Side-chain edits to an antibody against a Leptospira anti-sigma factor antagonist

An isoleucine projected from a helix of the target, an anti-sigma factor antagonist from Leptospira, and both chains of an antibody Fv closed around it. The structures and binding effects described here all came from computation, not from experiment.

Target sequence: MSGKERVVISLNYEVLNGDHENLRAFLNSHLEGSPSLVVLDLQEVQVLTSIALGALVAFANRLRSQGTRLETVNVSPKLLEIIKIVSLDQTLGIR

Starting antibody: VH: EVQLVQSGAEVKKPGESLKISCKGSGYSFADNVIGWVRQMPGKGLEWMGIIFPGLSYTRYSPSFQGQVTISADKSITTAYLQWSSLKASDTAMYYCARIDLLSEILAFDLWGQGTLVTVSS VL: DIVMTQTPLSSPVTLGQPASISCRSSQSLLSRQGKTSLSWLQQRPGQPPRLLIYEASNRFSGVPDRFSGSGAGTDFTLKISRVEAEDVGVYYCMQNFEAPWTFGGGTKVEIK

A model of the two together, with the target as the first chain:
Amino acid sequence: MSGKERVVISLNYEVLNGDHENLRAFLNSHLEGSPSLVVLDLQEVQVLTSIALGALVAFANRLRSQGTRLETVNVSPKLLEIIKIVSLDQTLGIR
Amino acid sequence: EVQLVQSGAEVKKPGESLKISCKGSGYSFADNVIGWVRQMPGKGLEWMGIIFPGLSYTRYSPSFQGQVTISADKSITTAYLQWSSLKASDTAMYYCARIDLLSEILAFDLWGQGTLVTVSS
Amino acid sequence: DIVMTQTPLSSPVTLGQPASISCRSSQSLLSRQGKTSLSWLQQRPGQPPRLLIYEASNRFSGVPDRFSGSGAGTDFTLKISRVEAEDVGVYYCMQNFEAPWTFGGGTKVEIK
């Protein structure tokens, strides 16, 4: 069953500050194997624009509609505070 | 120059509708959270809720949930506070304020001048 | 909901003397990451509020250094080292740690 696979997506500013459609395509490209868990790794990211946040929320909603679990890890203190201000910590599966 | 400019004072009767505005300038509107704060005459400050226009996300204080509508129009960098049917108890000063999510401050660091709403029968 | 309790309600102060305002939250405002979501606001008569202090102790740009904030966890203090005439107004603490965001009841500083 191909859904047992865990996939880690490492995000950086090169991807996050690019075109919104390119970011969406990059994220969705990791779903080919129908993973049961997706992990977003934000180790290299300290801030997110609303455009980048919107793309991540859309991706999270897509995963939820498909029954795929999402976790987001290595979130900086400042970025976690921002995510909390806009109440997206549960949506993004903050660990 | 960074500022929040609110619409002018309003004198209304109970049961009337009202929509007041808060226009931002001089910054990225989509990356700011706009909050609304009520101050009843002679009283303190009450948080009513926020909008994050970049995601069209709103959150209300439980005390105001269902009492008002908070909205925004990104194309004219404006947030709104709206009542469908005003009550005399809605008489107050209403402030908008922002949090810049791209700054180090993450607090209400910019406030509008206030909009006085008077509702009398 | 996090209750923010300010004392005193009124603080009459002789010009040039210090003022001290206390704020207590009903639960800790300290995140796991070491951030404290506590602000101090000043509202001069007839004016909107303005930010004085963020993150409990950081002075906002343009705020005179006679204003200082301190405290951690649940107990916070705003001090004005030498009160000037322009400092008359109402001071509020505010938390944006957990919704609903809440304010203290306010402390009126006045010259006596």
């Amino acid at each position: 069953m191909s859904g047992k696979e865990r996939v880690v997506i490492s995000l950086n500013y090169e991807v996050l500050n690019g075109d919104h459609e390119n970011l969406r395509a990059f994220l969705n490209s990791h779903l080919e194997g129908s993973p049961s868990l997706v992990v977003l790794d934000l180790q290299e990211v300290q801030v997110l624009t609303s455009i980048a946040l919107g793309a991540l929320v859309a991706f999270a909603n897509r995963l939820r509609s498909q029954g795929t679990r999402l976790e987001t890890v290595n979130v900086s203190p400042k970025l976690l505070e921002i995510i909390k201000i806009v109440s997206l910590d549960q949506t993004l599966g903050i660990r | 120059e960074v500022q929040l400019v609110q619409s002018g004072a309003e004198v209304k009767k109970p049961g009337e509708s009202l929509k007041i505005s808060c226009k931002g300038s001089g910054y990225s509107f989509a990356d700011n959270v706009i909050g609304w704060v009520r101050q009843m005459p002679g009283k303190g400050l009450e948080w009513m809720g926020i909008i994050f226009p970049g995601l069209s996300y709103t959150r209300y204080s439980p005390s105001f949930q269902g009492q008002v509508t908070i909205s925004a129009d990104k194309s004219i960098t404006t947030a709104y506070l709206q009542w469908s049917s005003l009550k005399a108890s809605d008489t107050a000063m209403y402030y908008c304020a922002r949090i810049d999510l791209l700054s180090e401050i993450l607090a209400f660091d910019l406030w509008g001048q206030g909009t006085l709403v008077t509702v009398s029968s | 909901d996090i209750v923010m309790t300010q004392t005193p309600l009124s603080s009459p102060v002789t010009l040039g003397q210090p003022a001290s305002i206390s704020c207590r939250s009903s639960q800790s405002l300290l995140s796991r990451q070491g951030k404290t979501s506590l602000s101090w606001l000043q509202q001069r008569p007839g004016q909107p509020p303005r930010l004085l202090i963020y993150e409990a102790s950081n002075r906002f740009s343009g705020v005179p250094d006679r204003f200082s904030g301190s405290g951690a966890g649940t107990d916070f203090t705003l001090k004005i080292s030498r009160v000037e005439a322009e400092d008359v107004g109402v001071y509020y603490c505010m938390q944006n740690f957990e919704a609903p965001w809440t304010f203290g009841g306010g402390t009126k500083v006045e010259i006596k």

Residues are numbered sequentially along each chain, not by an antibody scheme. That isoleucine, target I85, lay against heavy-chain L101 and L106 and light-chain W101. Each trial made one edit to the incumbent, the best design so far, and was compared with it.

Trial 1 made heavy-chain F52L in CDR-H2, where the phenylalanine rested on target S50, L53 and V86. The variant scored about level with the starting design. Leucine kept only V86, while heavy-chain Y57 gained a hydrogen bond to that residue's backbone, perhaps offsetting the loss.

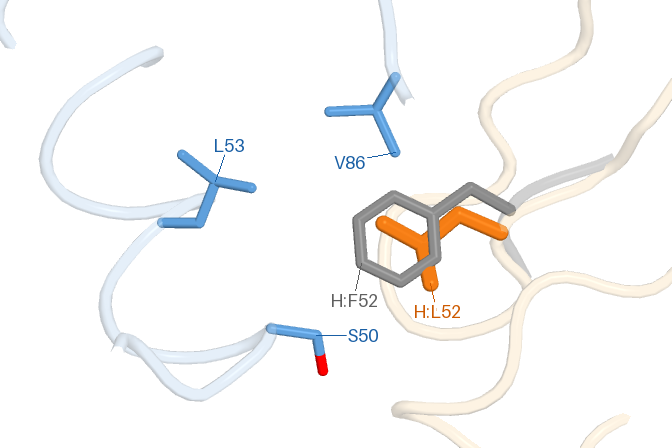
Heavy-chain F52L, with the old side chain in gray, the new one in orange, and target S50, L53 and V86 in blue. In every panel, a dashed line is a polar contact in that particular model; only those that persist from model to model count as bonds in the text.

Trial 2, heavy-chain I50D, replaced a CDR-H2 residue that only grazed target I85. Predicted binding was about the same. The aspartate found no lasting contact and other contacts shifted, suggesting that the isoleucine had contributed little.

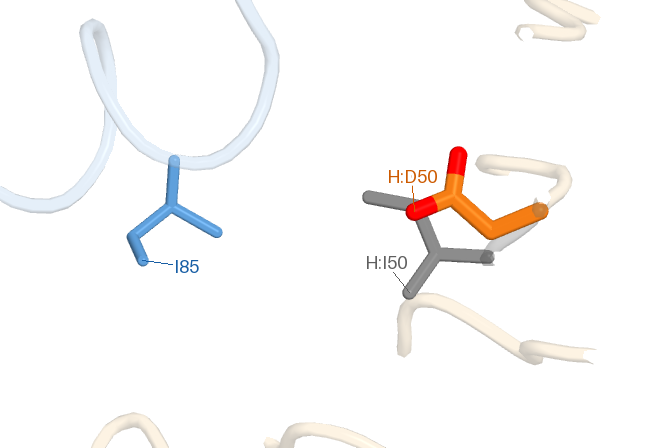
Heavy-chain I50D beside target I85.

Trial 3 made heavy-chain L106P in CDR-H3, where leucine lay against target E81, I82 and I85. Predicted binding was weaker. The complex could not be modelled reliably, so contacts offered no explanation, though proline may have removed useful packing or distorted the loop.

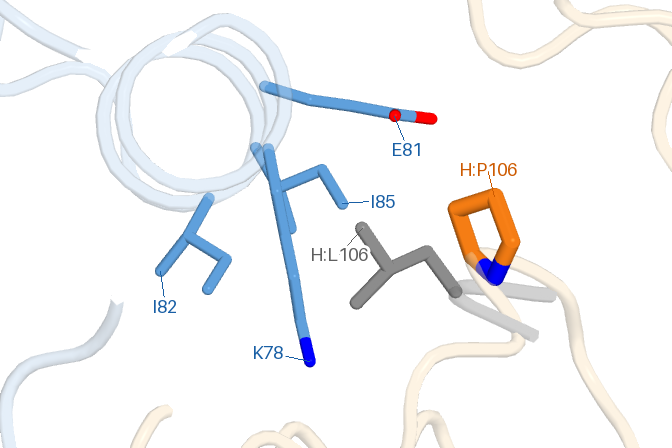
Heavy-chain L106P, laid onto the earlier design's pose, with target K78, E81, I82 and I85.

Trial 4, heavy-chain D31I, removed a CDR-H1 aspartate that hydrogen-bonded to both the backbone and the side chain of target S50. It scored far below the incumbent. No trustworthy pose emerged, but an isoleucine side chain cannot form those bonds, which plausibly accounted for the drop.

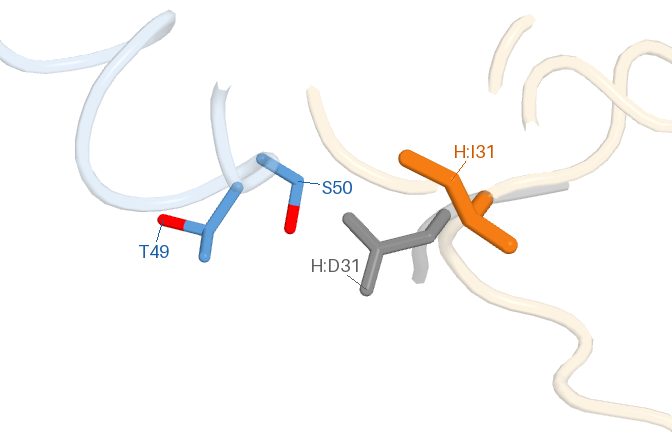
Heavy-chain D31I with target T49 and S50.

Trial 5, heavy-chain F52I, again replaced the ring touching target S50, L53 and V86. Predicted binding hardly moved. Isoleucine retained only V86, but heavy-chain A30 and L55 picked up contacts with target S50. As with leucine, neighbours seemed to compensate for the missing ring.

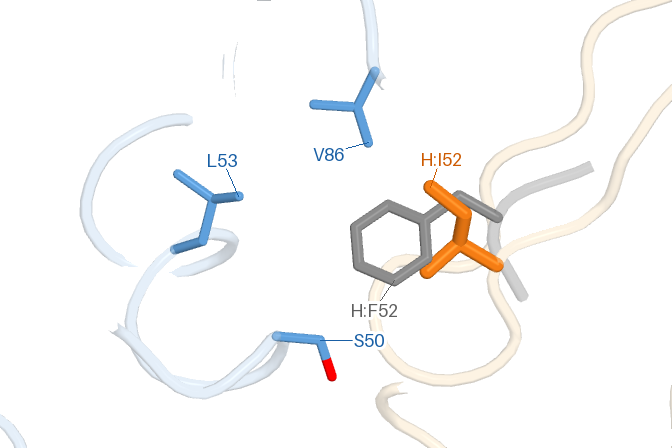
Heavy-chain F52I with target S50, L53 and V86.

Trial 6 made light-chain N96D in CDR-L3, where asparagine brushed target I85. The variant scored on a par with the incumbent. Aspartate had no stable target contact, so this side chain was probably too peripheral for the new charge to matter.

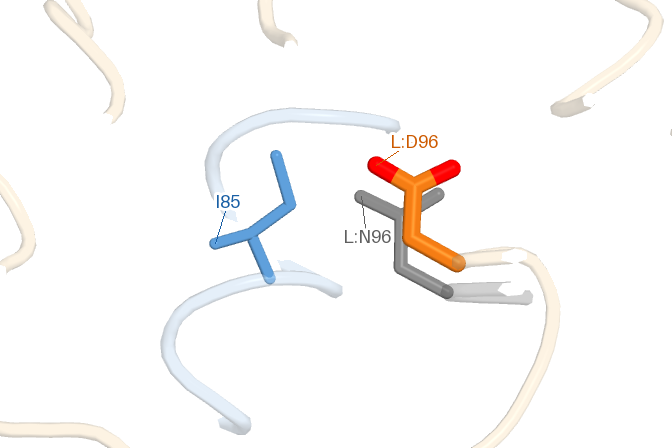
Light-chain N96D near target I85.

Trial 7, heavy-chain V33L, enlarged a CDR-H1 residue that scarcely reached target I85 and V86. Predicted binding was essentially unchanged. Leucine settled against V86, but CDR-H3 lost some packing on target K78, I82 and I85, and the effects may have cancelled.

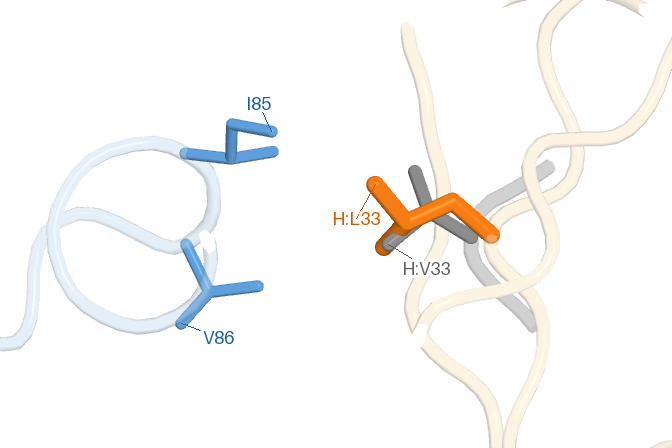
Heavy-chain V33L with target I85 and V86.

Trial 8 made light-chain K35I in CDR-L1, where lysine had only glancing contact with target E81. Predicted binding was far stronger, and the variant replaced the starting design as incumbent. Isoleucine packed against target P77 and E81. The proline ring and the glutamate's carbon stem offered nonpolar surface, which apparently suited a compact hydrophobe better than a flexible lysine that had formed no salt bridge.

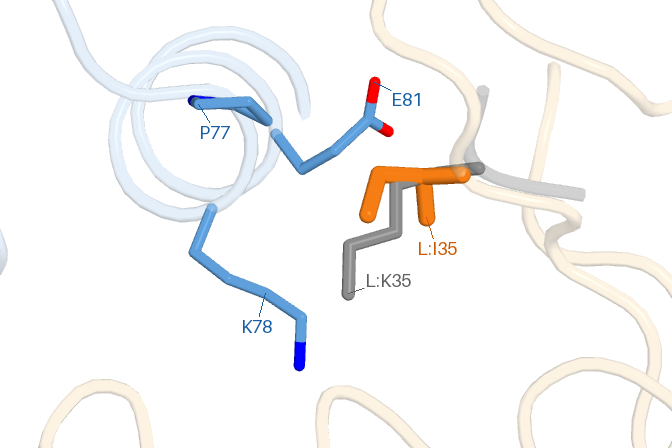
Light-chain K35I with target P77, K78 and E81.

Trial 9, light-chain I35D, replaced that isoleucine on target P77 and E81. It scored below the incumbent. The packing disappeared and the aspartate sat close to E81, so repulsion between negative charges probably added to the cost.

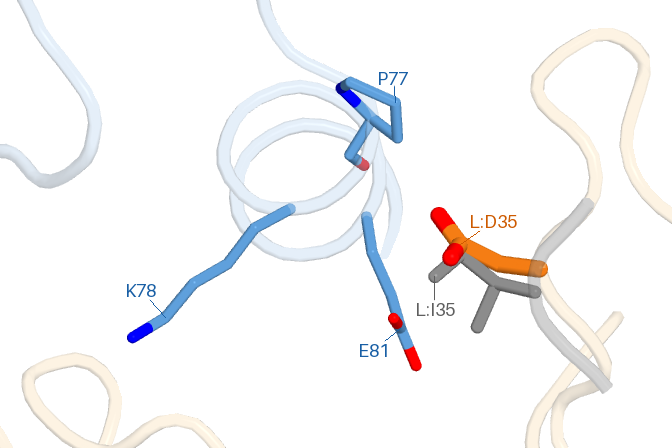
Light-chain I35D with target P77, K78 and E81.

Trial 10, heavy-chain L106Y, changed the leucine lying on target E81, I82 and I85. Predicted binding was far weaker. Tyrosine still met E81 and I85 but lost I82, suggesting that its broad ring could not fit where leucine had.

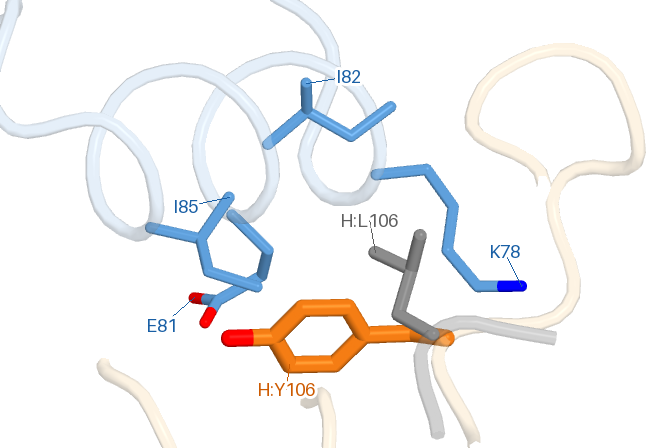
Heavy-chain L106Y with target K78, E81, I82 and I85.

Trial 11, light-chain Q33N, shortened a CDR-L1 side chain that touched target P77 and L80. The two designs scored about alike, and the edit was not kept. Asparagine preserved those contacts and added hydrogen bonds to target E81 and the P77 backbone. Such bonds replace bonds to water, which may explain why they brought no clear gain.

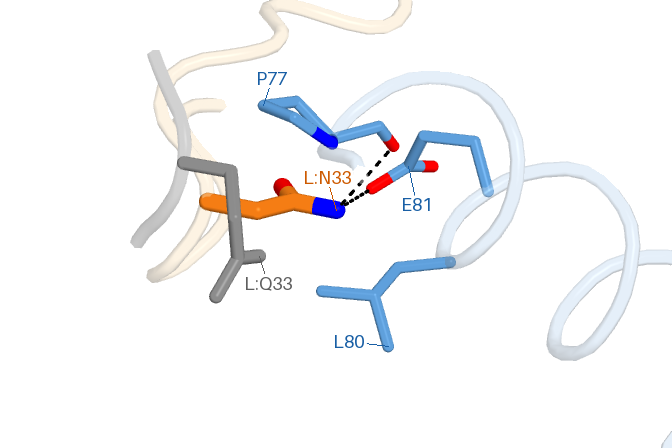
Light-chain Q33N with target P77, L80 and E81.

Trial 12, heavy-chain L106K, put a charge where leucine met target E81, I82 and I85. The variant scored below the incumbent. Lysine touched E81 and I82, but lost I85 and made no salt bridge with E81. Together with the proline and tyrosine results, this suggested that the position needed to cover both target isoleucines.

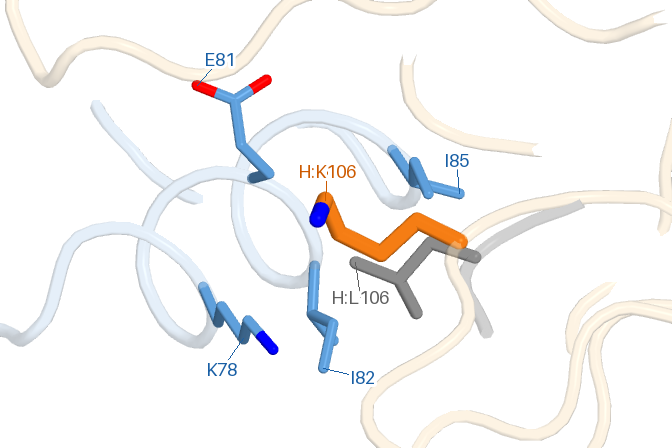
Heavy-chain L106K with target K78, E81, I82 and I85.

Trial 13 made heavy-chain D31S, at an aspartate that by then leaned on target T49 as well as bonding to S50. Predicted binding was much weaker. Serine held no steady contact, and heavy-chain F52, Y57 and L102 also lost interactions. Polarity alone seemed insufficient, since serine, like isoleucine, lacked the carboxylate that had engaged S50.

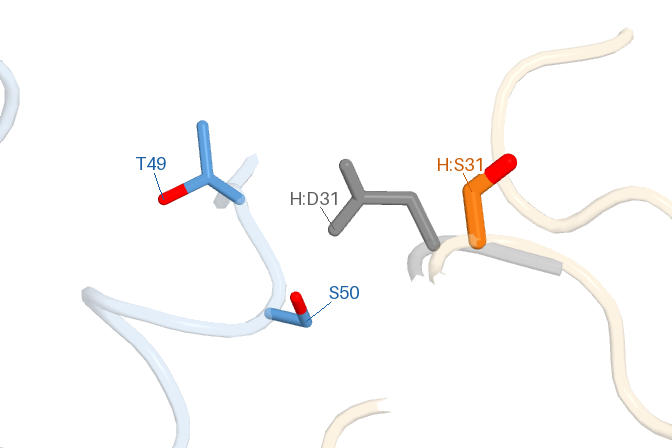
Heavy-chain D31S with target T49 and S50.

Trial 14, heavy-chain Y57I, replaced a CDR-H2 tyrosine that lay on target V86 and S87 and hydrogen-bonded to S87. It scored above the incumbent and was carried forward. Isoleucine contacted target L88 instead, while heavy-chain L55 gained packing on target G54, and heavy-chain R59 on target S87. A closer nonpolar fit probably outweighed the lost bond.

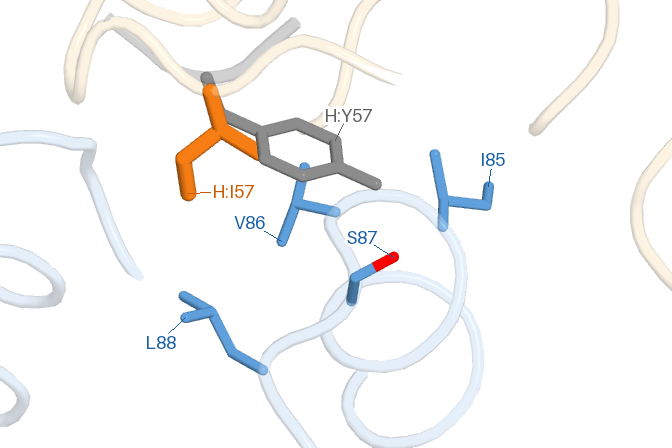
Heavy-chain Y57I with target I85, V86, S87 and L88.

Trial 15 made heavy-chain E104L in CDR-H3. This glutamate had formed a salt bridge with target K78 at the start, but in the incumbent only its backbone bonded to that lysine. Predicted binding was stronger, and the variant became the incumbent. Leucine kept the backbone hydrogen bond and packed against target V47 and K78, probably benefiting from the valine and the lysine's hydrocarbon stem.

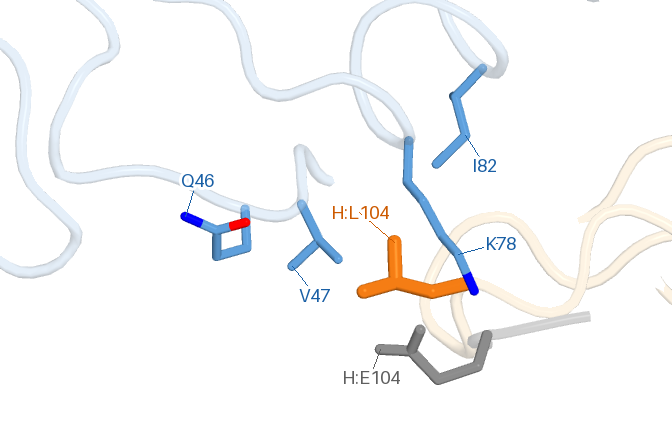
Heavy-chain E104L with target Q46, V47, K78 and I82.

Trial 16, heavy-chain L102Q, changed a CDR-H3 leucine resting on target V47 and T49. It scored roughly even with the incumbent, which stayed in place. Glutamine traded that packing for a hydrogen bond to the backbone of target L48, apparently a fair exchange.

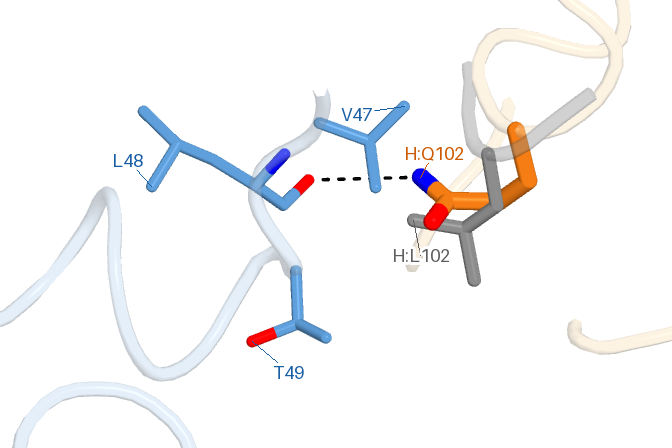
Heavy-chain L102Q with target V47, L48 and T49.

Trial 17, light-chain I35V, trimmed the isoleucine that now touched target P77, K78 and E81. Predicted binding stayed about the same, and isoleucine was retained. Valine lost K78 but still covered P77 and E81, suggesting that those were the contacts that mattered.

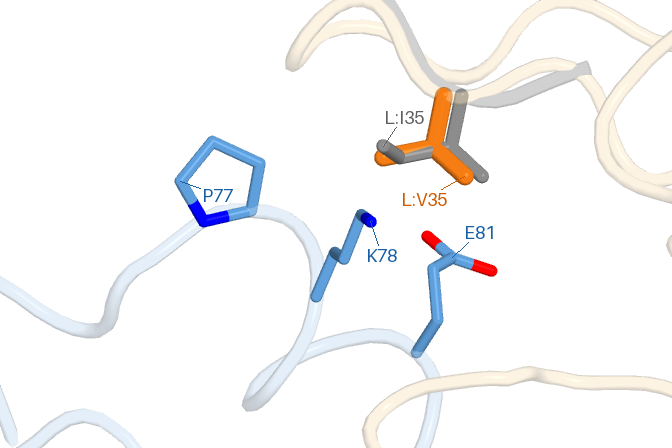
Light-chain I35V with target P77, K78 and E81.

Trial 18, heavy-chain R59W, replaced a CDR-H2 arginine that hydrogen-bonded to target S87 and the backbones of target K84 and I85. The variant scored far below the incumbent. Tryptophan merely skimmed S87, presumably because its rigid ring and single donor could not reproduce arginine's spread of hydrogen bonds.

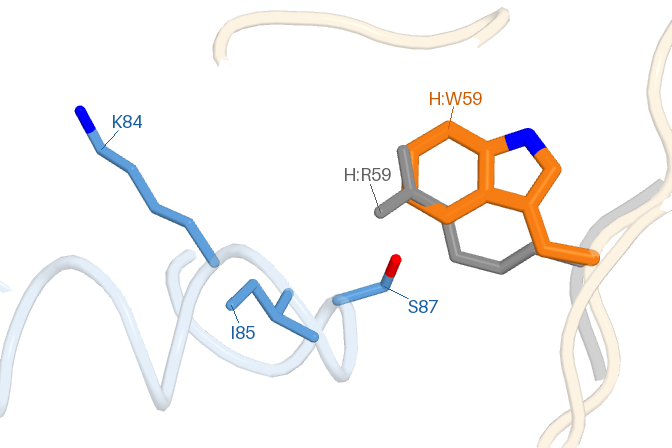
Heavy-chain R59W with target K84, I85 and S87.

The best design was therefore that of trial 15, carrying light-chain K35I and heavy-chain Y57I/E104L. Its predicted binding was far stronger than the start's, and its interface was modelled with confidence.

Final antibody: VH: EVQLVQSGAEVKKPGESLKISCKGSGYSFADNVIGWVRQMPGKGLEWMGIIFPGLSITRYSPSFQGQVTISADKSITTAYLQWSSLKASDTAMYYCARIDLLSLILAFDLWGQGTLVTVSS VL: DIVMTQTPLSSPVTLGQPASISCRSSQSLLSRQGITSLSWLQQRPGQPPRLLIYEASNRFSGVPDRFSGSGAGTDFTLKISRVEAEDVGVYYCMQNFEAPWTFGGGTKVEIK

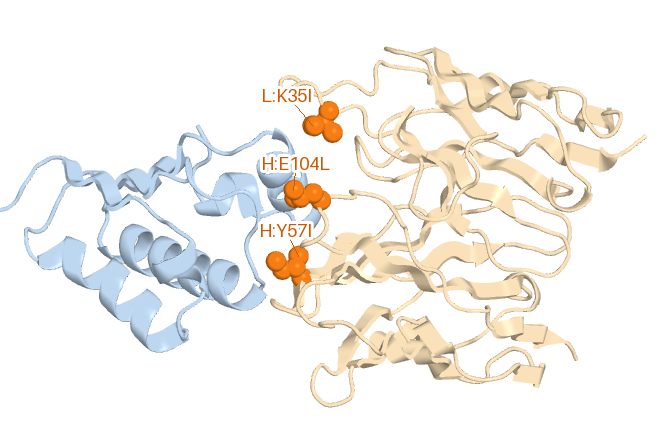
The whole final complex, with the target in pale blue, the antibody in pale orange, and side chains that differ from the start as orange spheres.

Against this target, the predictions favored branched nonpolar side chains set between specific polar anchors. The anchors were heavy-chain D31, whose carboxylate held target S50, and heavy-chain R59, which bonded to target S87 and the K84 and I85 backbones. The preferred packing came from leucine at heavy-chain 106 over target I82 and I85, leucine at heavy-chain 104 against target V47 and K78, isoleucine at heavy-chain 57 against target L88, and isoleucine or valine at light-chain 35 over target P77 and E81. Heavy-chain 33, 50, 52 and 102 and light-chain 33 and 96 tolerated the edits tried.

The predictions disfavored replacing either anchor, putting proline, tyrosine or lysine at heavy-chain 106, and placing a charge at light-chain 35. Charge pairing still had a place, as light-chain E55 formed a salt bridge with target K78 in the final model. At heavy-chain 104 and light-chain 35, however, a nonpolar side chain against the charged target residue scored above one of opposite charge.